Student: What is the target, and where does the binder sit?

Tutor: It is a DUF3240 family protein, possibly just one domain of it. The binder, a nanobody, sits against helices and neighboring loops that mix charged and hydrophobic side chains.

Student: Here are the sequences.

Target: MEYLLRLNIPPNLEEDVVDFLLGSDGIKGFQSLPVRGHGLAGAMSIAEQVAGRRQRIQFEIMLDADRLDALLQRLEEAFPVRDAIYWVTPIVRSGRLLATADS

Starting nanobody: QVQLQESGGGLVQAGGSLRLSCAASGSIIGINNMGWYRQAPGKQRELLASITKRGYIFYADSVKDRFTISRDNAKNTVYLQINSLKPEDTAVYYCNSKLFLRGDGLDDYWGQGTQVTVSS

Predicted starting complex, target first:
């Protein structure tokens, strides 16, 4: 069973998280997107207050379900960021669009 | 293996400043977060500040306006500037280095600690 972990973080942490995930076992793939946060927990930074908006990076991480707890624990240890949030959804089905089966 | 060498502690009057240094040596390959903690007598060790290899910084709320962490990657050294010191800042200050290894491994290294004593 596979999960999609979405992790929402401050933008200046993006490259550290990329490096961390590249070194992690059990990750089938990930990507990151710039997003605008609305109603997220935590106080706005000085830059966000000046700009009047909350800029975030959202990671989308595919992994096996049995790896989730270990990854979350390591992320918390590596990046003790109070306003980082995550949520998890099950992946009903995933695959390569072009696949070759061989028996 | 990583070895941490702390310096810069001592006795200082309230309102004063100190700059703590922590030089790291050994195998610092991979993801390496460095940080400063303190432990007052009878209390648990608390995180004060940490910095990632790429320079992302976290501060505990109790110190964010008075303490500044910085890092010199060429020297493998992390610094903590501690300003406007108060008697309640009296503690042993510890440097920490965390290596996040492949396969969910974690190596956690600590210095010996440096005493900071703030007199009124």
């Amino acid at each position: 069973m596979e999960y999609l972990l979405r992790l929402n973080i401050p933008p200046n942490l993006e490259e550290d998280v990329v490096d961390f995930l590249l070194g992690s076992d059990g990750i089938k793939g990930f990507q990151s997107l710039p997003v605008r946060g609305h109603g997220l927990a935590g106080a706005m930074s000085i830059a966000e207050q000046v700009a009047g908006r909350r800029q975030r990076i959202q990671f989308e991480i595919m992994l096996d379900a049995d790896r989730l707890d270990a990854l979350l624990q390591r992320l918390e240890e590596a990046f003790p960021v109070r306003d980082a949030i995550y949520w998890v959804t099950p992946i009903v089905r995933s695959g390569r669009l072009l696949a070759t089966a061989d028996s | 293996q990583v070895q941490l060498q702390e310096s810069g502690g001592g006795l200082v009057q309230a309102g004063g400043s100190l700059r703590l240094s922590c030089a790291a040596s050994g195998s610092i390959i991979g993801i390496n977060n460095m940080g400063w903690y303190r432990q007052a007598p009878g209390k648990q060790r608390e995180l004060l500040a940490s910095i990632t290899k790429r320079g992302y910084i976290f501060y505990a709320d109790s110190v964010k306006d008075r303490f500044t962490i910085s890092r010199d990657n060429a020297k493998n050294t992390v610094y903590l500037q501690i300003n406007s010191l108060k008697p309640e800042d009296t503690a042993v200050y510890y440097c920490n280095s965390k290596l996040f290894l492949r396969g969910d491994g974690l190596d956690d290294y600590w210095g010996q600690g440096t005493q900071v004593t703030v007199s009124s």

Tutor: Numbering runs sequentially along each chain, without an antibody scheme. The structures are models, and every effect on binding is a computed estimate that no experiment has checked. Each round is compared with the baseline, the best design so far.

Student: The first round is Met34→Asn + Ile57→Ala + Phe58→Ile. Only Phe58, in CDR2, has steady contacts, resting on target Pro80 and Arg82. What happens?

Tutor: The design ranks higher and becomes the baseline. Ile58 lies against target Phe79, Pro80 and Val81, while binder Tyr56 lets go of Val81. The other new residues make no steady contact. A branched side chain may suit this hydrophobic loop, though the three changes share the credit.

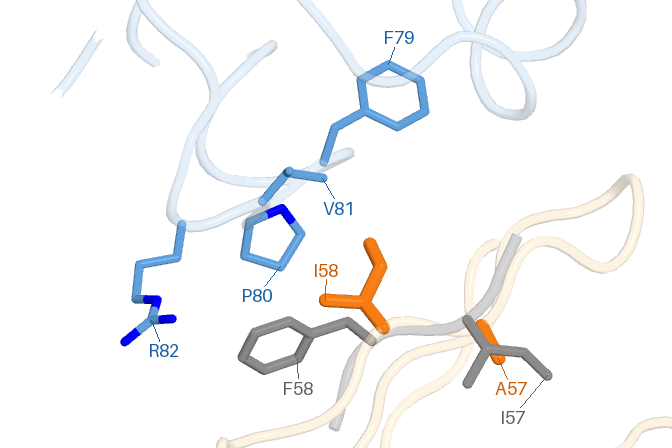
Phe58→Ile and Ile57→Ala by target Phe79, Pro80, Val81 and Arg82, with old side chains gray, new ones orange and target residues blue. These views use one predicted model apiece and draw its polar contacts as dashes; the description keeps to bonds found in a majority of the models.

Student: What about Tyr56→Thr + Gly105→Ala? Tyr56 lies against target Asn12 and Leu13, and the backbone of Gly105, in CDR3, hydrogen-bonds to target Arg74.

Tutor: That is expected to hurt. Thr56 keeps those contacts and adds a hydrogen bond to target Asp16, but binder positions 104 and 105 both lose their backbone bonds to Arg74. Glycine may permit a loop shape that alanine resists.

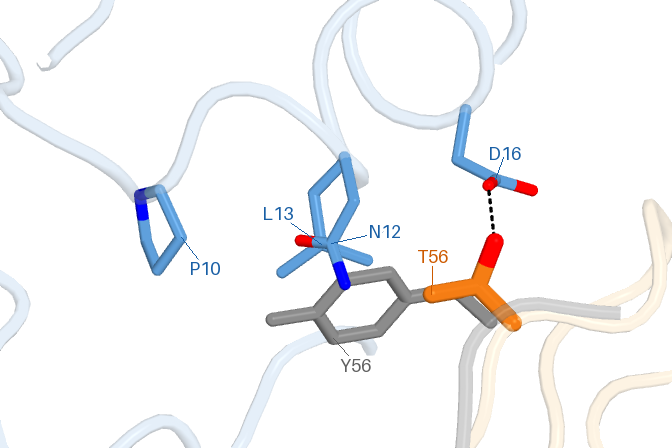
Tyr56→Thr near target Pro10, Asn12, Leu13 and Asp16.

Student: And Arg54→Asn + Gly105→Pro? In CDR2, Arg54 touches target Glu15 and Asp16, bonds to Asp16 through its backbone and forms a salt bridge with Asp19. Gly105 bonds to target Arg74.

Tutor: The pair ranks lower. Asn54 holds Asp16 but loses Glu15 and Asp19. Pro105 has no steady contact, and binder Asp104 loses its salt bridge to target Arg67 and its packing against Arg74. Either the lost positive charge or proline's rigidity could be responsible.

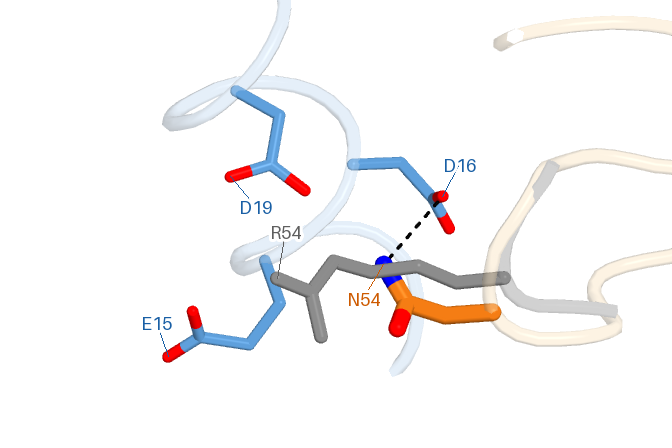
Arg54→Asn beside target Glu15, Asp16 and Asp19.

Student: Ile31→Ser changes a CDR1 residue that leans on target Asp19 and Phe20. How does it fare?

Tutor: It ranks higher and joins the baseline. Ser31 makes no steady contact, so no new interaction explains the gain. Perhaps a bulky hydrophobic group sat poorly beside the charged Asp19.

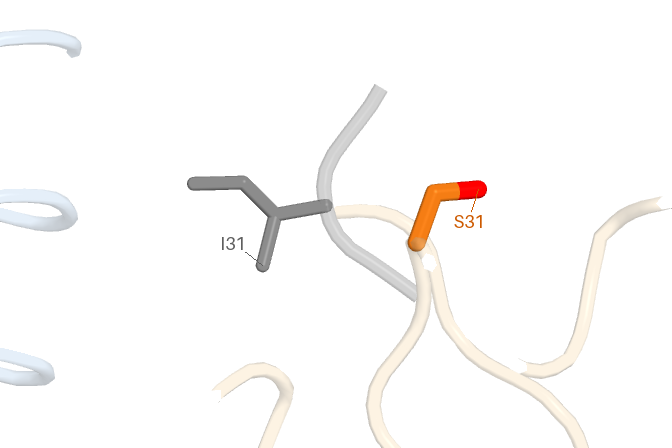
Ile31→Ser, with the old binder laid onto the new pose and no target residue close enough to draw.

Student: Next is Arg54→Phe + Tyr56→Trp + Asp104→Asn. Arg54 holds target Glu15, Asp16 and Asp19, and Tyr56 covers Pro10, Asn12 and Leu13. Asp104 has a salt bridge to target Arg67 and a backbone bond to Arg74.

Tutor: This ranks far lower, and the model cannot place the binder reliably. Removing charged partners from two separate patches may be the cause, but the larger ring at 56 could also contribute.

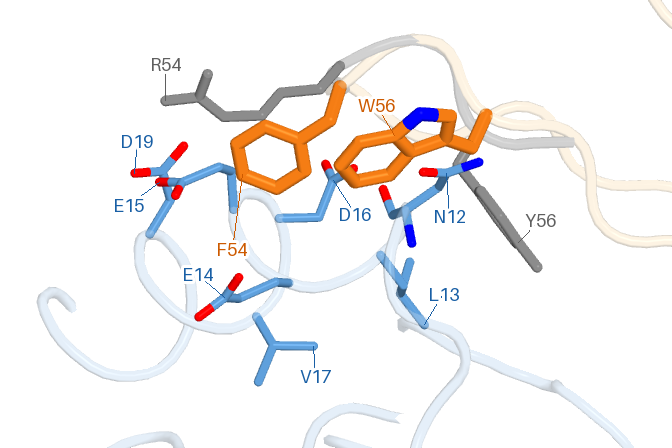
Arg54→Phe and Tyr56→Trp, laid onto the earlier design's pose, near target Asn12, Leu13, Glu15, Asp16 and Asp19.

Student: Does Gly30→Ser matter? This CDR1 glycine has no steady contact.

Tutor: The ranking is essentially unchanged, so the baseline keeps glycine. Serine also stays clear of the target, which probably explains the indifference.

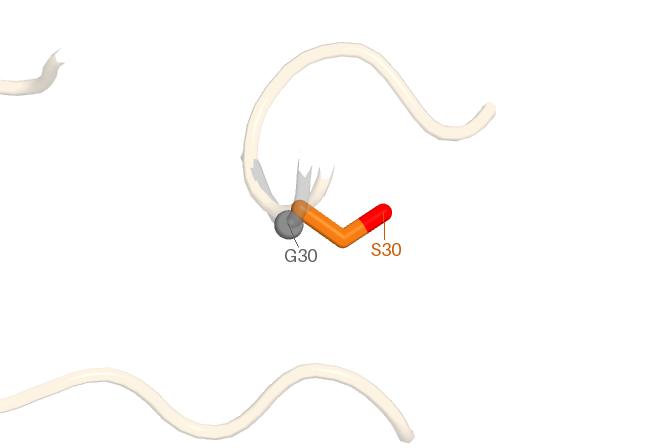
Gly30→Ser, with no target residue near enough to draw.

Student: What of Thr52→Lys? Thr52, in CDR2, hydrogen-bonds to target Asp16 and nestles against it and Phe79.

Tutor: It is expected to hurt badly, leaving no dependable pose. Lysine complements aspartate in charge, but this spot probably has room only for something short that offers both a hydrogen bond and a little nonpolar surface.

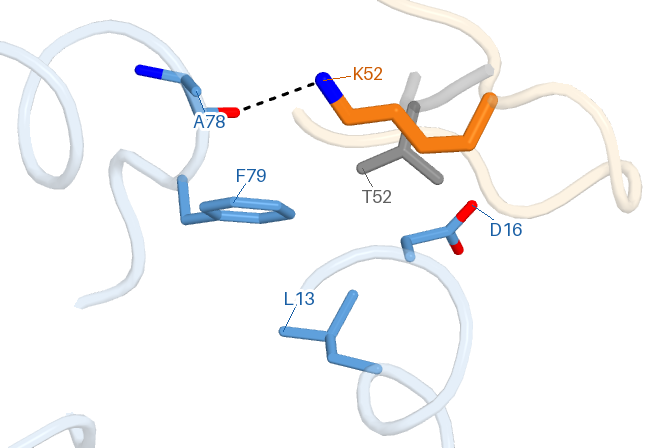
Thr52→Lys among target Leu13, Asp16, Ala78 and Phe79.

Student: Then comes Lys53→Arg + Phe100→Leu + Asp104→Glu. Lys53 grazes target Asp16, Phe100 in CDR3 lies across Phe20, Glu77 and Ala78, and Asp104 holds Arg67 and Arg74.

Tutor: Together they rank far lower. Arg53 gains a backbone bond to Asp16 and a salt bridge to target Asp19, but Leu100 keeps only Phe20, and Glu104 merely brushes target Asp25. Binder Leu101 and Gly105 lose their backbone bonds to Arg74, despite new packing by binder Asn33 and Leu106. CDR3 seems sensitive to shape even when charge and hydrophobic character are conserved.

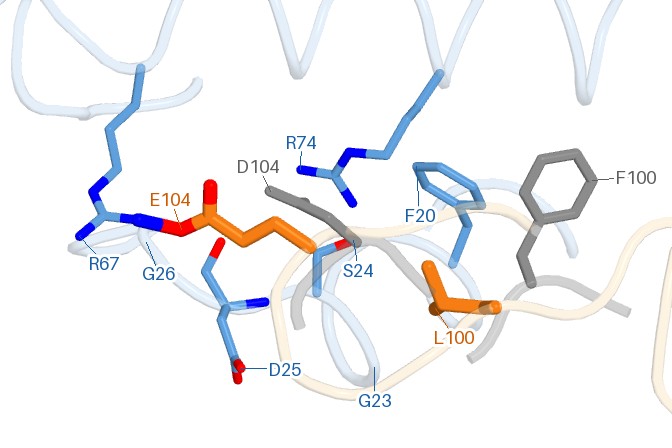
Phe100→Leu and Asp104→Glu near target Phe20, Asp25, Arg67 and Arg74.

Student: How about Lys98→His? Lys98, in CDR3, forms a salt bridge with target Glu77.

Tutor: That alone ranks far lower, with no trustworthy placement. Histidine is shorter and mostly neutral, so it probably cannot supply the charge Glu77 pairs with.

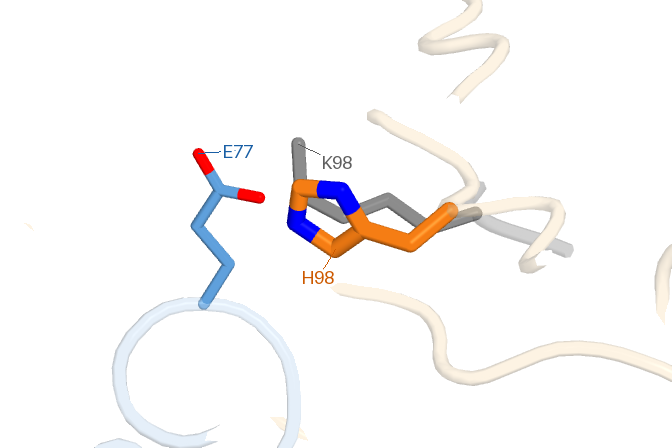
Lys98→His beside target Glu77.

Student: And Asn33→Ser + Arg54→Ile + Arg102→Lys? Asn33, in CDR1, hydrogen-bonds to the backbone of target Ala78. Arg54 holds Glu15, Asp16 and Asp19, while Arg102, in CDR3, skims Leu22 and Gly23.

Tutor: The combination is expected to hurt greatly, and the pose becomes uncertain. Isoleucine offers the acidic patch no charge, and serine may be too short to reach Ala78, but their effects cannot be separated.

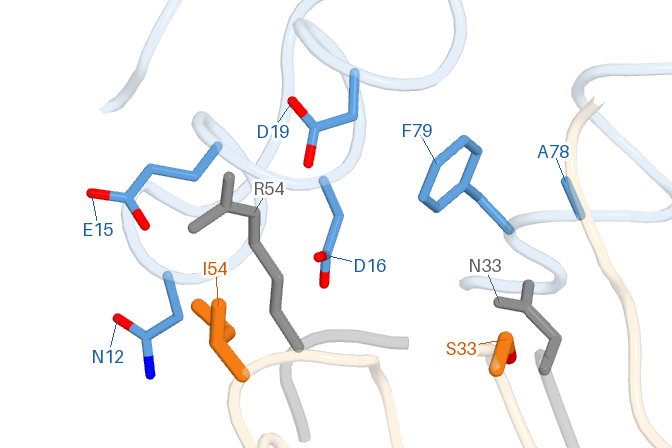
Arg54→Ile and Asn33→Ser near target Glu15, Asp16, Asp19 and Ala78.

Student: Consider Lys53→Glu + Tyr56→Thr + Gly105→Tyr. Lys53 just reaches target Asp16, Tyr56 covers Pro10, Asn12 and Leu13, and Gly105 bonds to Arg74.

Tutor: It ranks lower. Glu53 has no steady contact, Thr56 keeps Leu13 and bonds to Asp16, and Tyr105 only grazes Arg74. Binder Arg54 loses its backbone bond to Asp16, as do Leu101 and Asp104 theirs to Arg74. Replacing Gly105 may again disturb the loop, and Asp16 may repel Glu53.

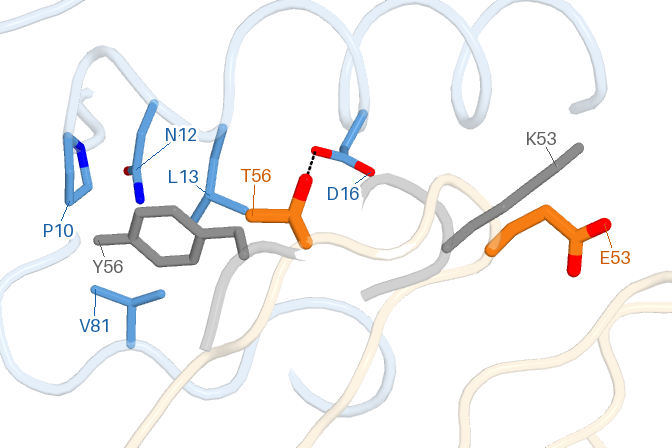
Tyr56→Thr and Lys53→Glu near target Pro10, Asn12, Leu13 and Asp16.

Student: What follows from Tyr56→Trp + Ile58→Leu + Asp104→Tyr? Tyr56 rests on target Pro10, Asn12 and Leu13, Ile58 on Phe79, Pro80 and Val81, and Asp104 holds Arg67 and Arg74.

Tutor: The design ranks far lower and finds no convincing pose. As in round five, tryptophan at 56 accompanies a lost charge at 104, so either crowding or the missing salt bridge might be to blame.

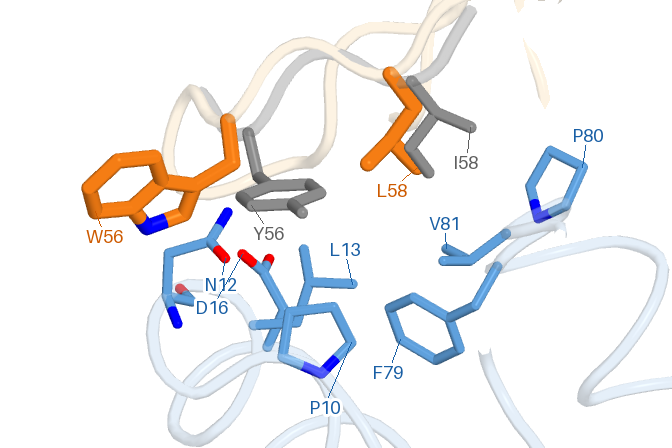
Tyr56→Trp and Ile58→Leu by target Pro10, Leu13, Phe79, Pro80 and Val81.

Student: And Asn33→Ile + Lys53→Asp? Asn33 bonds to the backbone of target Ala78, and Lys53 lightly touches Asp16.

Tutor: These are expected to hurt. Ile33 rests against Ala78 but cannot make the hydrogen bond, and Asp53 still grazes Asp16, now with the same charge. Both are plausible costs.

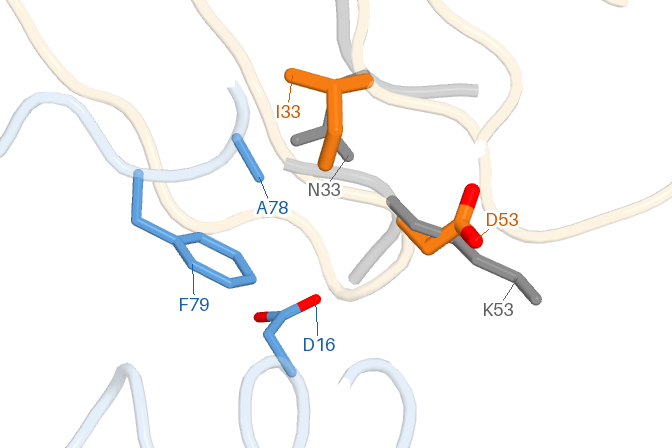
Asn33→Ile and Lys53→Asp near target Asp16, Ala78 and Phe79.

Student: What about Asn32→Arg in CDR1 + Asp108→Glu in CDR3? Neither old residue touches the target steadily.

Tutor: The pair ranks higher and is carried forward. Arg32 has no steady contact, and Glu108 sits near target Glu77, a like charge, so their own contacts do not explain it. Binder Lys53 and Gly103 gain backbone bonds to target Asp16 and Asp25, respectively, suggesting that the loops settle better.

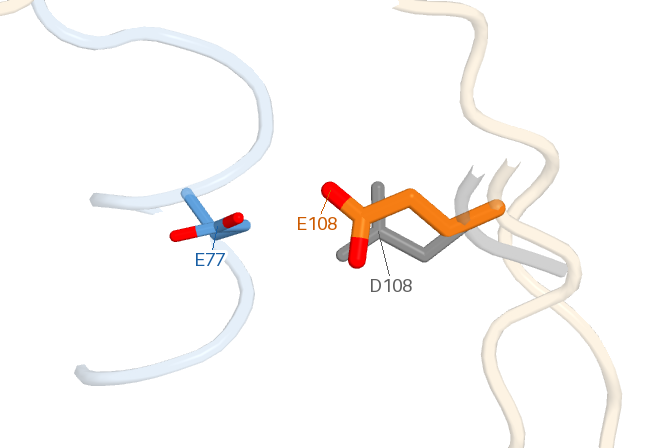
Asp108→Glu near target Glu77.

Student: Now Lys53→His + Arg102→Ile. In this baseline, Lys53 has its backbone bond to target Asp16, and Arg102 forms a salt bridge with Asp25.

Tutor: That ranks far lower, without a reliable pose. Both substitutions remove positive charge near target aspartates, which may be the reason.

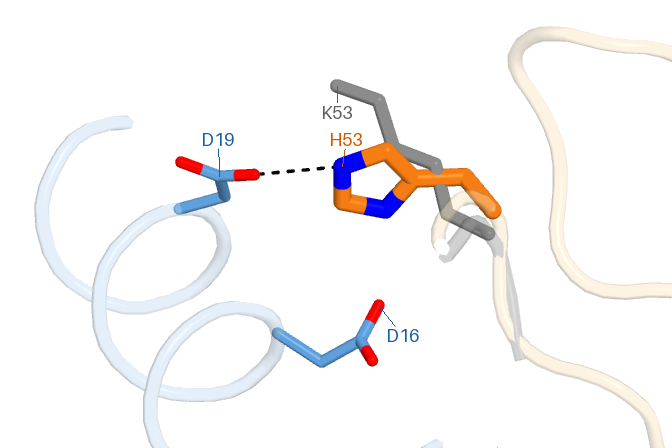
Lys53→His near target Asp16 and Asp19.

Student: How does Tyr56→Gln + Gly103→Phe + Gly105→Met do? Tyr56 covers target Pro10, Asn12 and Leu13, and the glycines make backbone bonds to Asp25 and Arg74, respectively.

Tutor: It is expected to hurt severely, and no clear binding arrangement emerges. Bulky side chains may distort the glycine-rich turn, while glutamine gives up the ring's packing surface.

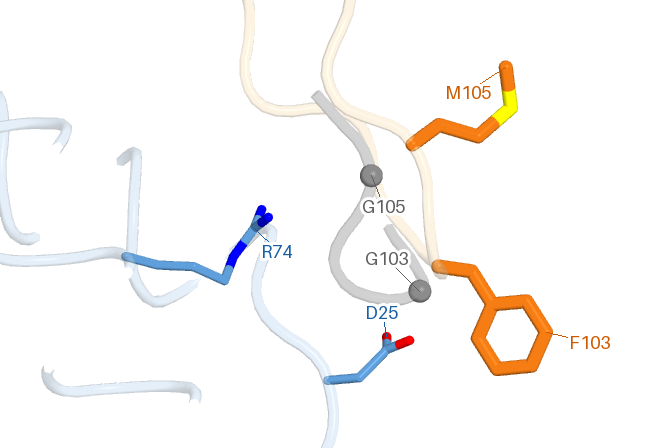
Gly103→Phe and Gly105→Met, laid onto the earlier design's pose, near target Asp25 and Arg74.

Student: And Lys98→Asn + Leu101→Asp? Lys98 lies against target Glu77 in a salt bridge, and Leu101's backbone bonds to Arg74.

Tutor: They rank far lower. Asn98 has no steady contact, and Asp101 only brushes target Asp19 and Gly23. Binder Phe100 and Asp104 stop packing against Arg74, and Asp104 loses target Arg67. As with histidine, the missing charge at 98 is a likely cost, and an acid near Asp19 may add to it.

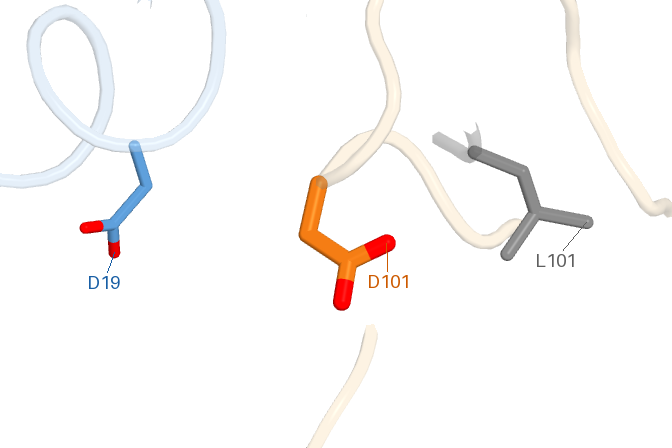
Leu101→Asp near target Asp19, with the old binder laid onto the new pose.

Student: What about Ile58→Leu + Gly103→Ala + Glu108→Tyr? Ile58 rests on target Phe79, Pro80 and Val81, Gly103's backbone bonds to Asp25, and Glu108 lies near Glu77.

Tutor: This ranks far lower. Leu58 and Ala103 keep the same contacts, and Tyr108 hydrogen-bonds to Glu77. Binder Lys98 trades packing on Glu77 for a bond to its backbone, and Phe100 leaves target Arg74. Such modest shifts do not readily explain so large a drop.

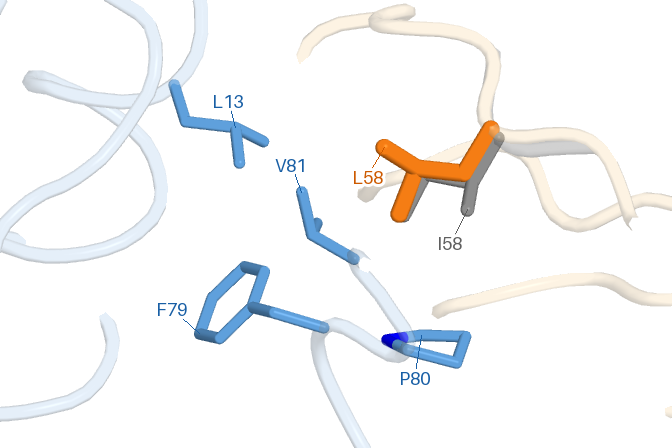
Ile58→Leu by target Leu13, Phe79, Pro80 and Val81.

Student: Which design is best overall?

Tutor: The baseline from round fourteen, carrying Ile31→Ser + Asn32→Arg + Met34→Asn + Ile57→Ala + Phe58→Ile + Asp108→Glu. It ranks far higher than the start, with moderate confidence in its predicted interface.

Final nanobody: QVQLQESGGGLVQAGGSLRLSCAASGSIIGSRNNGWYRQAPGKQRELLASITKRGYAIYADSVKDRFTISRDNAKNTVYLQINSLKPEDTAVYYCNSKLFLRGDGLDEYWGQGTQVTVSS

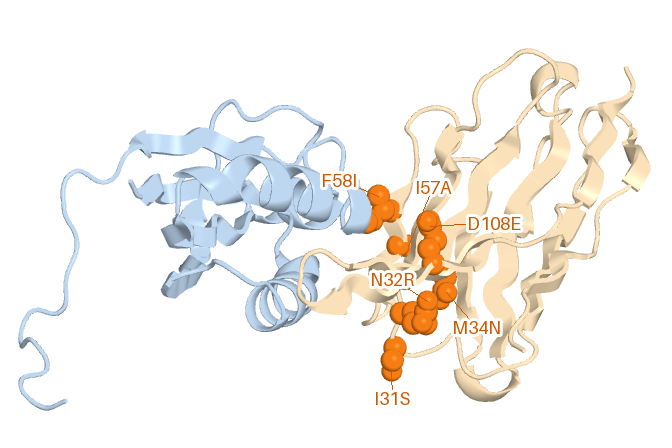
The final complex, with the target pale blue, the binder pale orange and side chains that differ from the start as orange spheres.

Student: So what does this target want from a binder?

Tutor: The predictions favor complementary charge: binder Arg54 facing target Glu15 and Asp19, Lys98 facing Glu77, Arg102 facing Asp25, and Asp104 facing Arg67 and Arg74. They favor short polar side chains at binder Thr52 and Asn33, bonding to target Asp16 and the Ala78 backbone. For packing, they favor binder Tyr56 over target Pro10, Asn12 and Leu13, Ile58 on the Phe79 to Val81 loop, and Phe100 across Phe20 and Ala78. Binder Gly103 and Gly105 appear to help CDR3 offer its backbone to target Asp25 and Arg74, and serine is preferred to isoleucine at binder position 31.

The predictions argue against a long side chain at binder position 52, losing the charge at 98, acids at 53 or 101, and replacing the glycines at 103 and 105. The evidence is clearest at 31, 52 and 98, where substitutions stand alone; the rest is inferred from contacts and combined changes.